Biochemist: The target is NrdI, a Corynebacterium flavoprotein involved in class Ib ribonucleotide reductase assembly: MIVYWSGSGVTERIAKKYGGVHLNDYVPETRYTLIVPTYGSPRTGGGVPDAILQFLSLHGHCMDGVIGVGNTTFGEDFCFGAKDIATAFDVPLVTMIDMVPTREQAYTLNKIKEQYEEVS

The starting design is a nanobody: QVQLVESGGGLVQAGDSLRLSCAASGRALSFTELGWFRQAPGKERERVASISTRDGSTDYADSVKGRFTISRDNAKRTLYLQMNTLKPEDTAVYYCAAILLGRVQYWGQGTQVTVSS

Predicted structure:
């Protein structure tokens, strides 16, 4: 399944278009791709929302990959939370979306949705 | 683009003190803990000390409790290990680590600490 968390609603709008569910509606032990925004500006540790940290502590073992949502105006900090999640869990960083998916990113999201629908 | 660089290692005598530093550079990091690990010749890498970024709680290996103190300076993006009353058994390469949910995501290159009797 596709799972998301969203603070400002940008990530929610992207995820819902591709059948994504909020992490509160996640079905335990189901394989998933996580769509995650990066919040926070400090270079002192942060950027992964607490709700996502709690979710990953319980369900990280089922994660297939990570998709970041962010704003490239953050420069080198663009999607740093998604990068760090992917590294820590040894899963692919599938793509990083700058606020709105490109045509190629939309294709990727549709393929992930279809792949999960075919497994069931 | 994340680098962790240790410094402050060296050769000292038993009973001496050393302070290790670990500087982070590059992009921002997501982590829930920072830690110091060490690897003595012929042994596996072991956790020495860690500090939680959420509540500041610390954890130490039994072999270093009361002698070593972990601390951090967020403004300088630097992690410290104060090592007092050093013993020959503390001889190792010391590594700093950034940890997310119990998983080491990034390692430093290491700094050698040698304690002669």
């Amino acid at each position: 399944m596709i799972v998301y968390w969203s603070g400002s609603g940008v990530t929610e709008r992207i995820a819902k278009k591709y059948g994504g569910v909020h992490l509160n509606d996640y079905v335990p032990e189901t394989r998933y791709t996580l769509i995650v925004p990066t919040y926070g500006s400090p270079r002192t540790g942060g950027g992964v929302p607490d709700a996502i940290l709690q979710f990953l502590s319980l369900h990280g073992h089922c994660m297939d990959g990570v998709i970041g949502v962010g704003n490239t105006t953050f420069g080198e900090d663009f999607c740093f939370g998604a990068k760090d999640i992917a590294t820590a869990f040894d899963v692919p960083l599938v793509t990083m979306i700058d606020m709105v998916p490109t045509r190629e990113q939309a294709y990727t999201l549709n393929k992930i949705k279809e792949q999960y629908e075919e497994v069931s | 683009q994340v680098q962790l660089v240790e410094s402050g290692g060296g050769l000292v005598q038993a009973g001496d003190s050393l302070r290790l530093s670990c500087a982070a550079s590059g992009r921002a990091l997501s982590f829930t803990e920072l830690g110091w690990f060490r690897q003595a010749p012929g042994k596996e890498r072991e956790r020495v000390a860690s500090i939680s970024t959420r509540d500041g709680s610390t954890d130490y290996a039994d072999s270093v409790k009361g002698r070593f103190t972990i601390s951090r300076d967020n403004a300088k993006r630097t992690l410290y290990l104060q090592m007092n009353t050093l013993k020959p058994e503390d001889t190792a390469v010391y590594y700093c680590a950034a940890i997310l949910l119990g998983r080491v995501q990034y390692w430093g290159q290491g700094t050698q600490v040698t304690v002669s009797s």

How does it sit?

Structural biologist: Its CDR1 and CDR3 loops meet the target helix spanning Phe80 to Phe89. CDR1 also reaches the loop around target Gly45, and both touch a second helix at Leu53. Numbering is sequential along each chain, with no antibody scheme. Every structure, gain, loss and tie here is a computed estimate, not a measurement.

Biochemist: Taking that design as the reference, what does L101T do?

Structural biologist: Binder Leu101, in CDR3, rests against target Leu53, Leu56 and Phe89. The mutant underperforms in silico and cannot be placed reliably. Threonine is probably too small and polar for this hydrophobic patch.

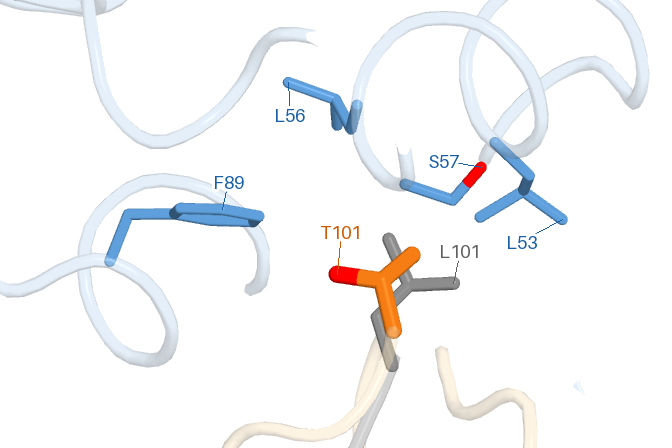
L101T beside target Leu53, Leu56, Ser57 and Phe89, with the old side chain gray, the new one orange and target residues blue. The close-ups each come from a single predicted structure, whose polar contacts are dashed; some don't hold up in repeat predictions, and the text doesn't count them.

Biochemist: What about L29Q with L100P?

Structural biologist: In CDR1, Leu29 only grazes target Gly45, Gly46, Phe80 and Asp84, while CDR3's Leu100 lies against Ile85 and Ala88. The pair is expected to hurt badly, and the binding mode becomes uncertain. Proline may distort CDR3, but either mutation could be responsible.

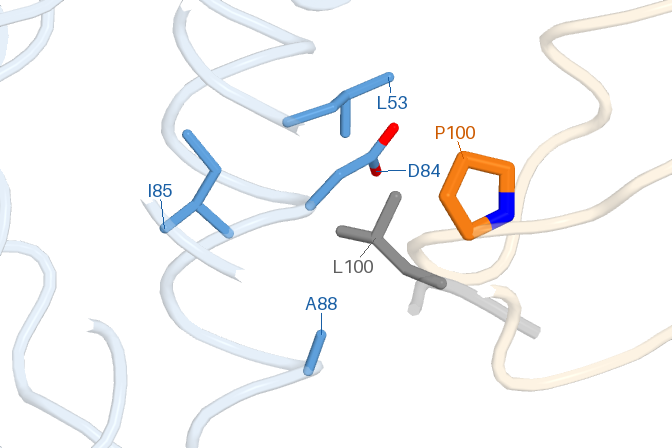
L100P with target Leu53, Asp84, Ile85 and Ala88.

Biochemist: And L29F alone?

Structural biologist: That puts an aromatic ring in place of the same lightly touching leucine. It underperforms severely in silico, with no dependable placement. Such faint contacts hardly explain that; perhaps Leu29 supports the shape of CDR1.

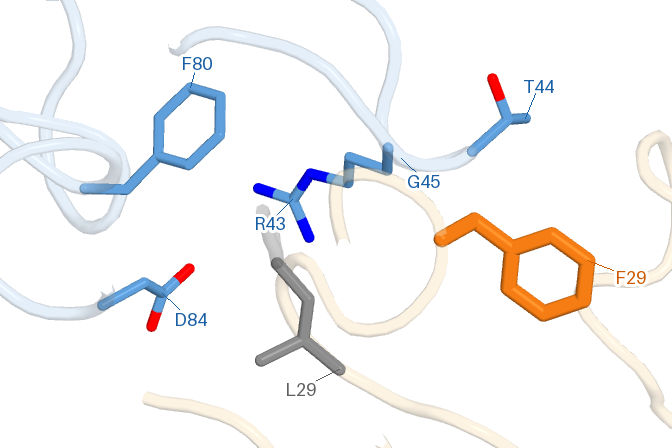
L29F laid onto the reference pose, near target Arg43, Thr44, Gly45, Phe80 and Asp84.

Biochemist: How do R27W and F31N fare together?

Structural biologist: Both are in CDR1. Arg27 lies along target Glu76, Phe80 and the like-charged Lys83, and forms a salt bridge with Asp84. Phe31 covers target Gly45. This mutant is expected to hurt greatly, and its position is unresolved. Tryptophan cannot keep the salt bridge and asparagine offers less nonpolar surface, so both are suspects.

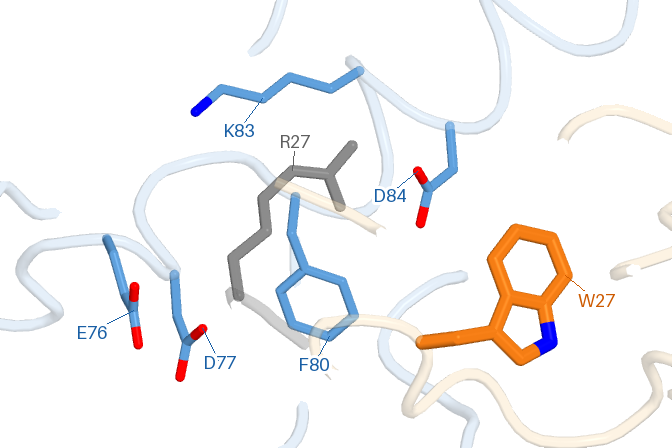
R27W laid onto the reference pose, near target Glu76, Asp77, Phe80, Lys83 and Asp84.

Biochemist: Suppose F31K is paired with Y106N.

Structural biologist: Besides Phe31 on target Gly45, this replaces CDR3's Tyr106, which hydrogen-bonds to target Asp84 and touches Thr87. In silico it underperforms by a wide margin, without a trustworthy pose. Lysine lacks a flat face to lay over glycine, and asparagine may not reach Asp84, though the effects cannot be separated.

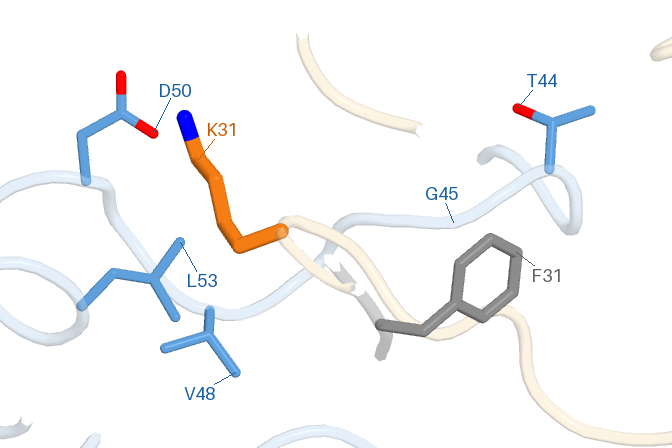
F31K laid onto the reference pose, near target Thr44, Gly45, Val48, Asp50 and Leu53.

Biochemist: What happens with A28Y and L101M?

Structural biologist: CDR1's Ala28 touches target Phe80 and bonds through its backbone to Asp77; Leu101 occupies the hydrophobic patch. The combination is expected to hurt, and no clear arrangement emerges. Tyrosine might crowd Phe80, or flexible methionine might fill the patch less snugly.

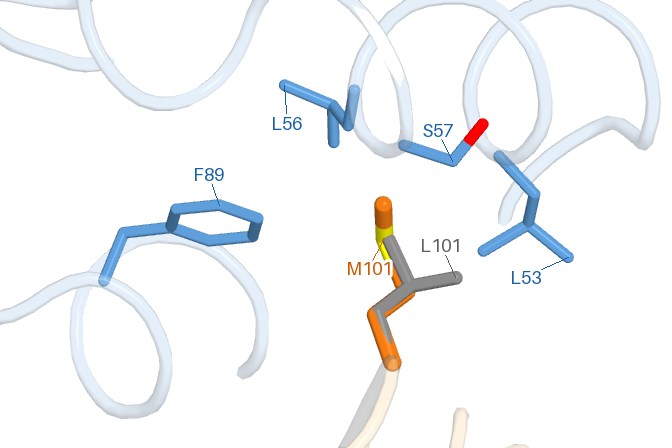
L101M laid onto the reference pose, near target Leu53, Leu56, Ser57 and Phe89.

Biochemist: What does Q105N do?

Structural biologist: Gln105, in CDR3, hydrogen-bonds to the backbone of target Asp84 and touches Ala88. The mutant strongly outperforms in silico and becomes the reference. Asn105 bonds to the backbones of both Asp84 and Ala88, and nestles against Thr87 and Ala88. Binder Leu100 and Tyr106 now press against Asp84, although Tyr106 leaves Thr87. The shorter side chain probably lets CDR3 fit the helix more closely.

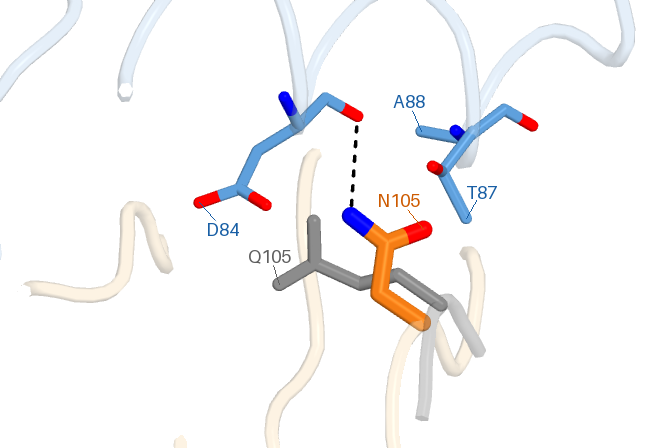
Q105N with target Asp84, Thr87 and Ala88.

Biochemist: With Asn105 in place, what about T32D and R54D?

Structural biologist: CDR1's Thr32 touches target Leu53, and in this reference CDR2's Arg54 forms a salt bridge with target Asp50. The pair is expected to hurt considerably. Neither new aspartate keeps a steady contact with the target. Negative charge plausibly suits neither hydrophobic Leu53 nor acidic Asp50.

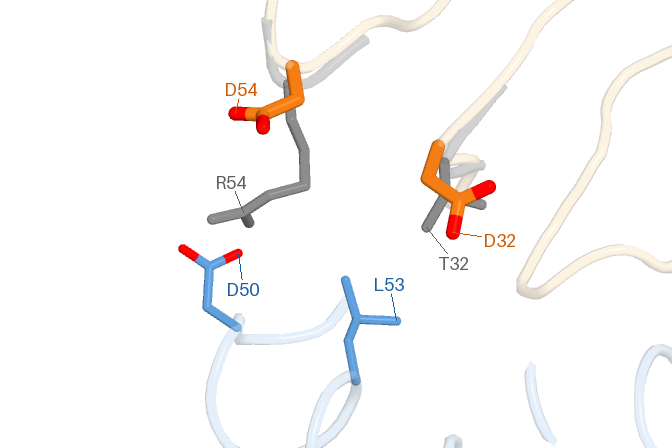
T32D and R54D with target Asp50 and Leu53.

Biochemist: And S30R with L100W?

Structural biologist: CDR1's Ser30 hydrogen-bonds to target Asp84 through both backbone and side chain, while Leu100 contacts Asp84, Ile85 and Ala88. This mutant underperforms heavily in silico and has no credible pose. Both replacements are much larger, so either could overfill the space beside the helix.

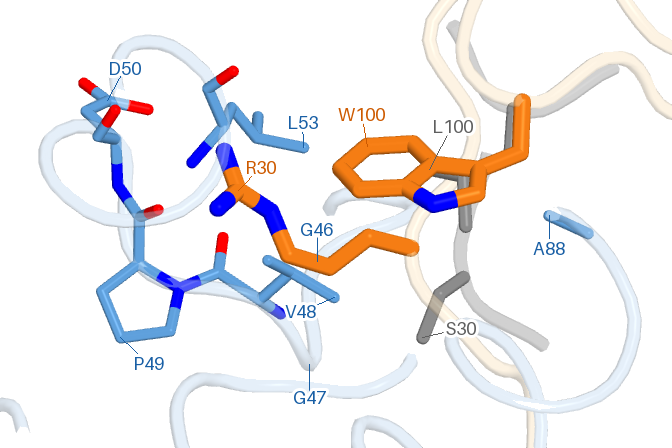
L100W and S30R laid onto the reference pose, near target Gly46, Gly47, Val48, Pro49, Asp50, Leu53 and Ala88.

Biochemist: How does L101I compare?

Structural biologist: Leu101 still lies against target Leu53, Leu56 and Phe89. The mutant performs about the same in silico, so the reference keeps leucine. Isoleucine retains those contacts and adds Ser57. It branches near the backbone like threonine, which suggests that threonine's trouble is size or polarity.

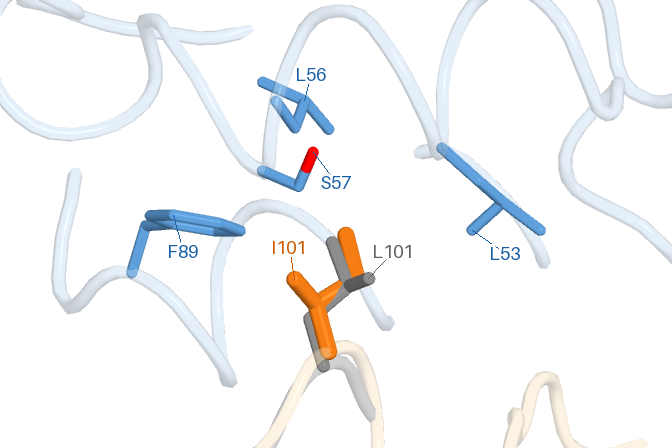
L101I with target Leu53, Leu56, Ser57 and Phe89.

Biochemist: What about F31I?

Structural biologist: That removes the binder's ring from target Gly45. It is expected to hurt a great deal, and the placement becomes unreliable. Hydrophobicity alone seems insufficient here. Glycine leaves its backbone exposed, and a flat ring may cover it better than a branched chain.

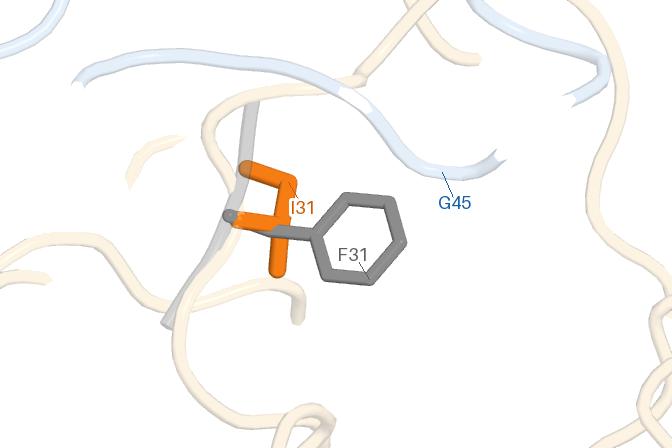
F31I with target Gly45.

Biochemist: And reversing a charge with R27D?

Structural biologist: Binder Arg27 pairs with target Asp84 and runs past Glu76, Phe80 and Lys83. The mutant underperforms sharply in silico, with no settled orientation. Although aspartate could complement Lys83, it gives up arginine's reach and salt bridge, and nearby Glu76, Asp77 and Asp84 probably repel it.

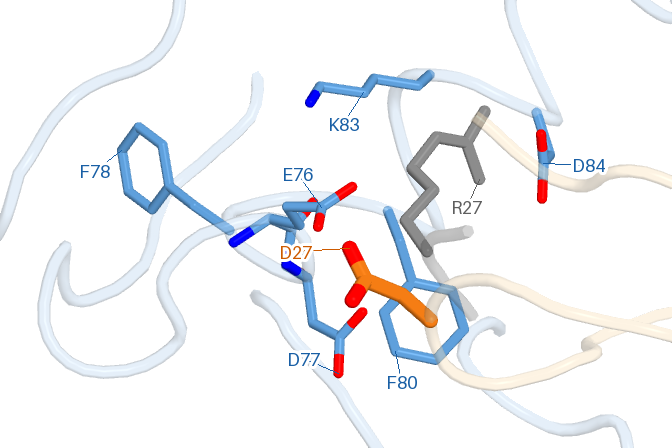
R27D laid onto the reference pose, near target Glu76, Asp77, Phe78, Phe80, Lys83 and Asp84.

Biochemist: What does R103P do?

Structural biologist: CDR3's Arg103 leans on target Ala88 and Phe89, and here also hydrogen-bonds to the Ala88 backbone. The mutation is expected to hurt substantially, leaving the pose in doubt. Proline likely cannot replace that long side chain at the helix end, and it may bend the loop.

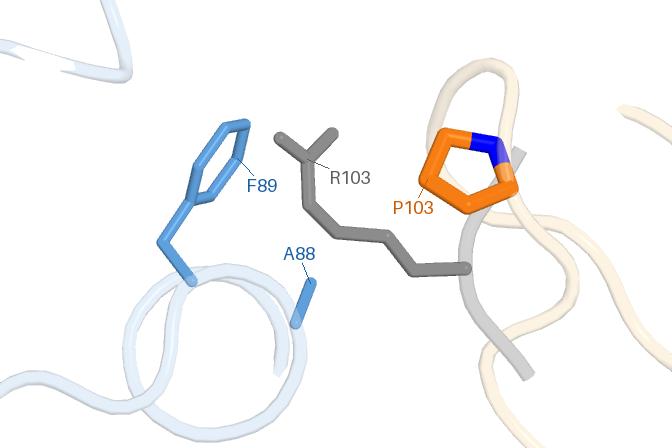
R103P with target Ala88 and Phe89.

Biochemist: How about R54L together with N105I?

Structural biologist: Arg54 makes the salt bridge to target Asp50. Asn105 bonds to the backbones of target Asp84 and Ala88, and touches Thr87 and Ala88. The mutant outperforms in silico, and both mutations enter the reference. Leu54 has no lasting target contact. Ile105 fits against Asp84, Thr87 and Ala88 without those hydrogen bonds, and binder Tyr106 loses its close packing with Asp84.

A compact fit at 105 may matter more than hydrogen bonding, though neither mutation can take sole credit. The Asp50 salt bridge appears dispensable, so its loss alone probably does not explain the double aspartate mutant.

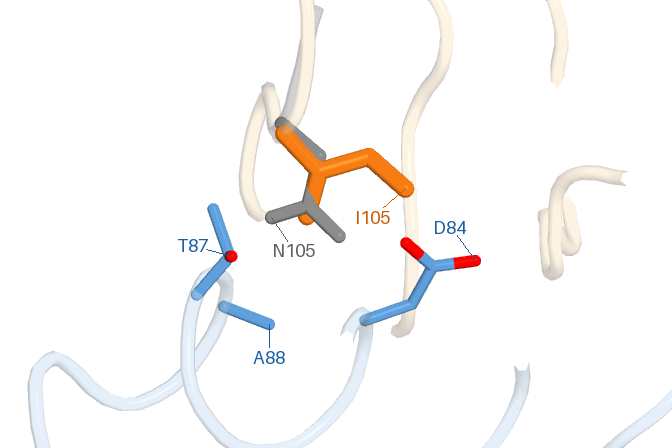
N105I with target Asp84, Thr87 and Ala88.

Biochemist: From there, what do L29N and R103Y do?

Structural biologist: Leu29 still only brushes the target, while Arg103 rests on target Ala88 and Phe89. In silico this mutant underperforms markedly and cannot be positioned with confidence. Asparagine might unsettle CDR1, or a rigid ring might follow the helix end less well than arginine.

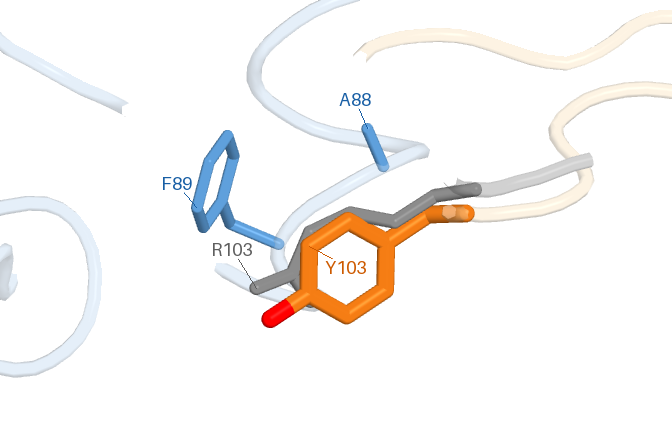
R103Y with target Ala88 and Phe89.

Biochemist: And S30V with T32I?

Structural biologist: Ser30 hydrogen-bonds to target Asp84 and the Gly46 backbone, and Thr32 touches Leu53. Together the mutations are expected to hurt severely, with no convincing pose. Valine lacks serine's bonding hydroxyl, a plausible cause, but the bulkier isoleucine could also contribute.

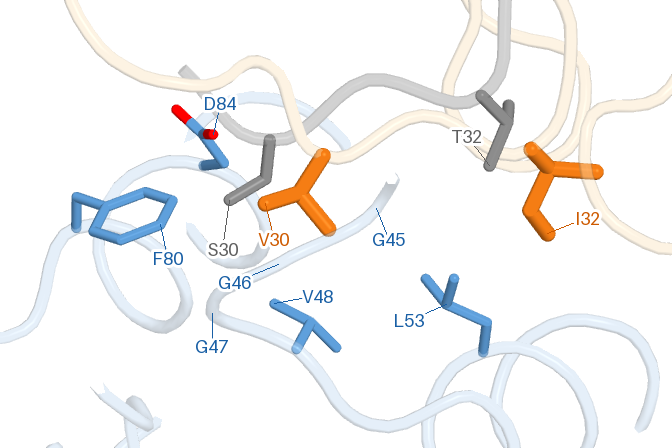
S30V and T32I with target Gly45, Gly46, Gly47, Val48, Leu53, Phe80 and Asp84.

Biochemist: Which design is best overall?

Structural biologist: The one carrying R54L and Q105I relative to the start: QVQLVESGGGLVQAGDSLRLSCAASGRALSFTELGWFRQAPGKERERVASISTLDGSTDYADSVKGRFTISRDNAKRTLYLQMNTLKPEDTAVYYCAAILLGRVIYWGQGTQVTVSS

It far outperforms the starting design in silico, though its predicted interface is only moderately confident. Its unchanged CDR1 also gains contacts: Ala28 touches target Pro42, and the Phe31 backbone hydrogen-bonds to that of target Gly45.

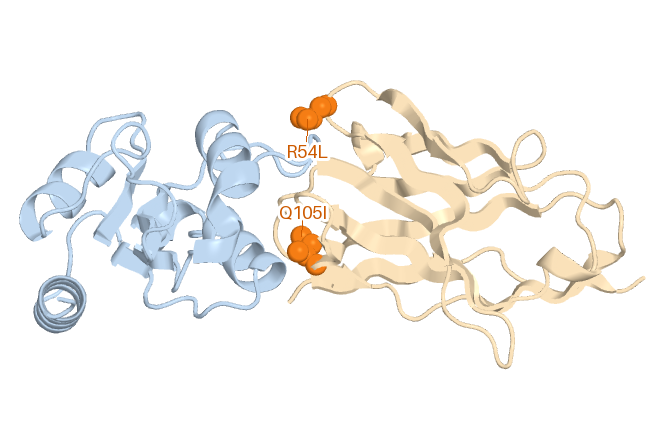
The whole final complex, with the target pale blue, the binder pale orange and the side chains that differ from the start as orange spheres.

Biochemist: So what does this target want from a binder?

Structural biologist: The predictions favor polar partners around target Asp84, flanked by close nonpolar contacts. In the binder, that means a long, positive Arg27, a small hydroxyl-bearing Ser30 and the hydrogen bond from Tyr106, although the latter two change only in paired mutants. They favor a compact residue at 105, asparagine or isoleucine, with isoleucine accompanying Leu54 in the best design. Position 101 suits leucine or isoleucine against target Leu53, Leu56 and Phe89, and position 31 suits phenylalanine over Gly45. Leu29 and Arg103 are best kept, as are Ala28, Thr32 and Leu100 on weaker evidence.

The predictions disfavor negative charge near the target's acidic residues, proline at 100 or 103, a small polar residue at 101, and added bulk at 28 to 30 or at 100.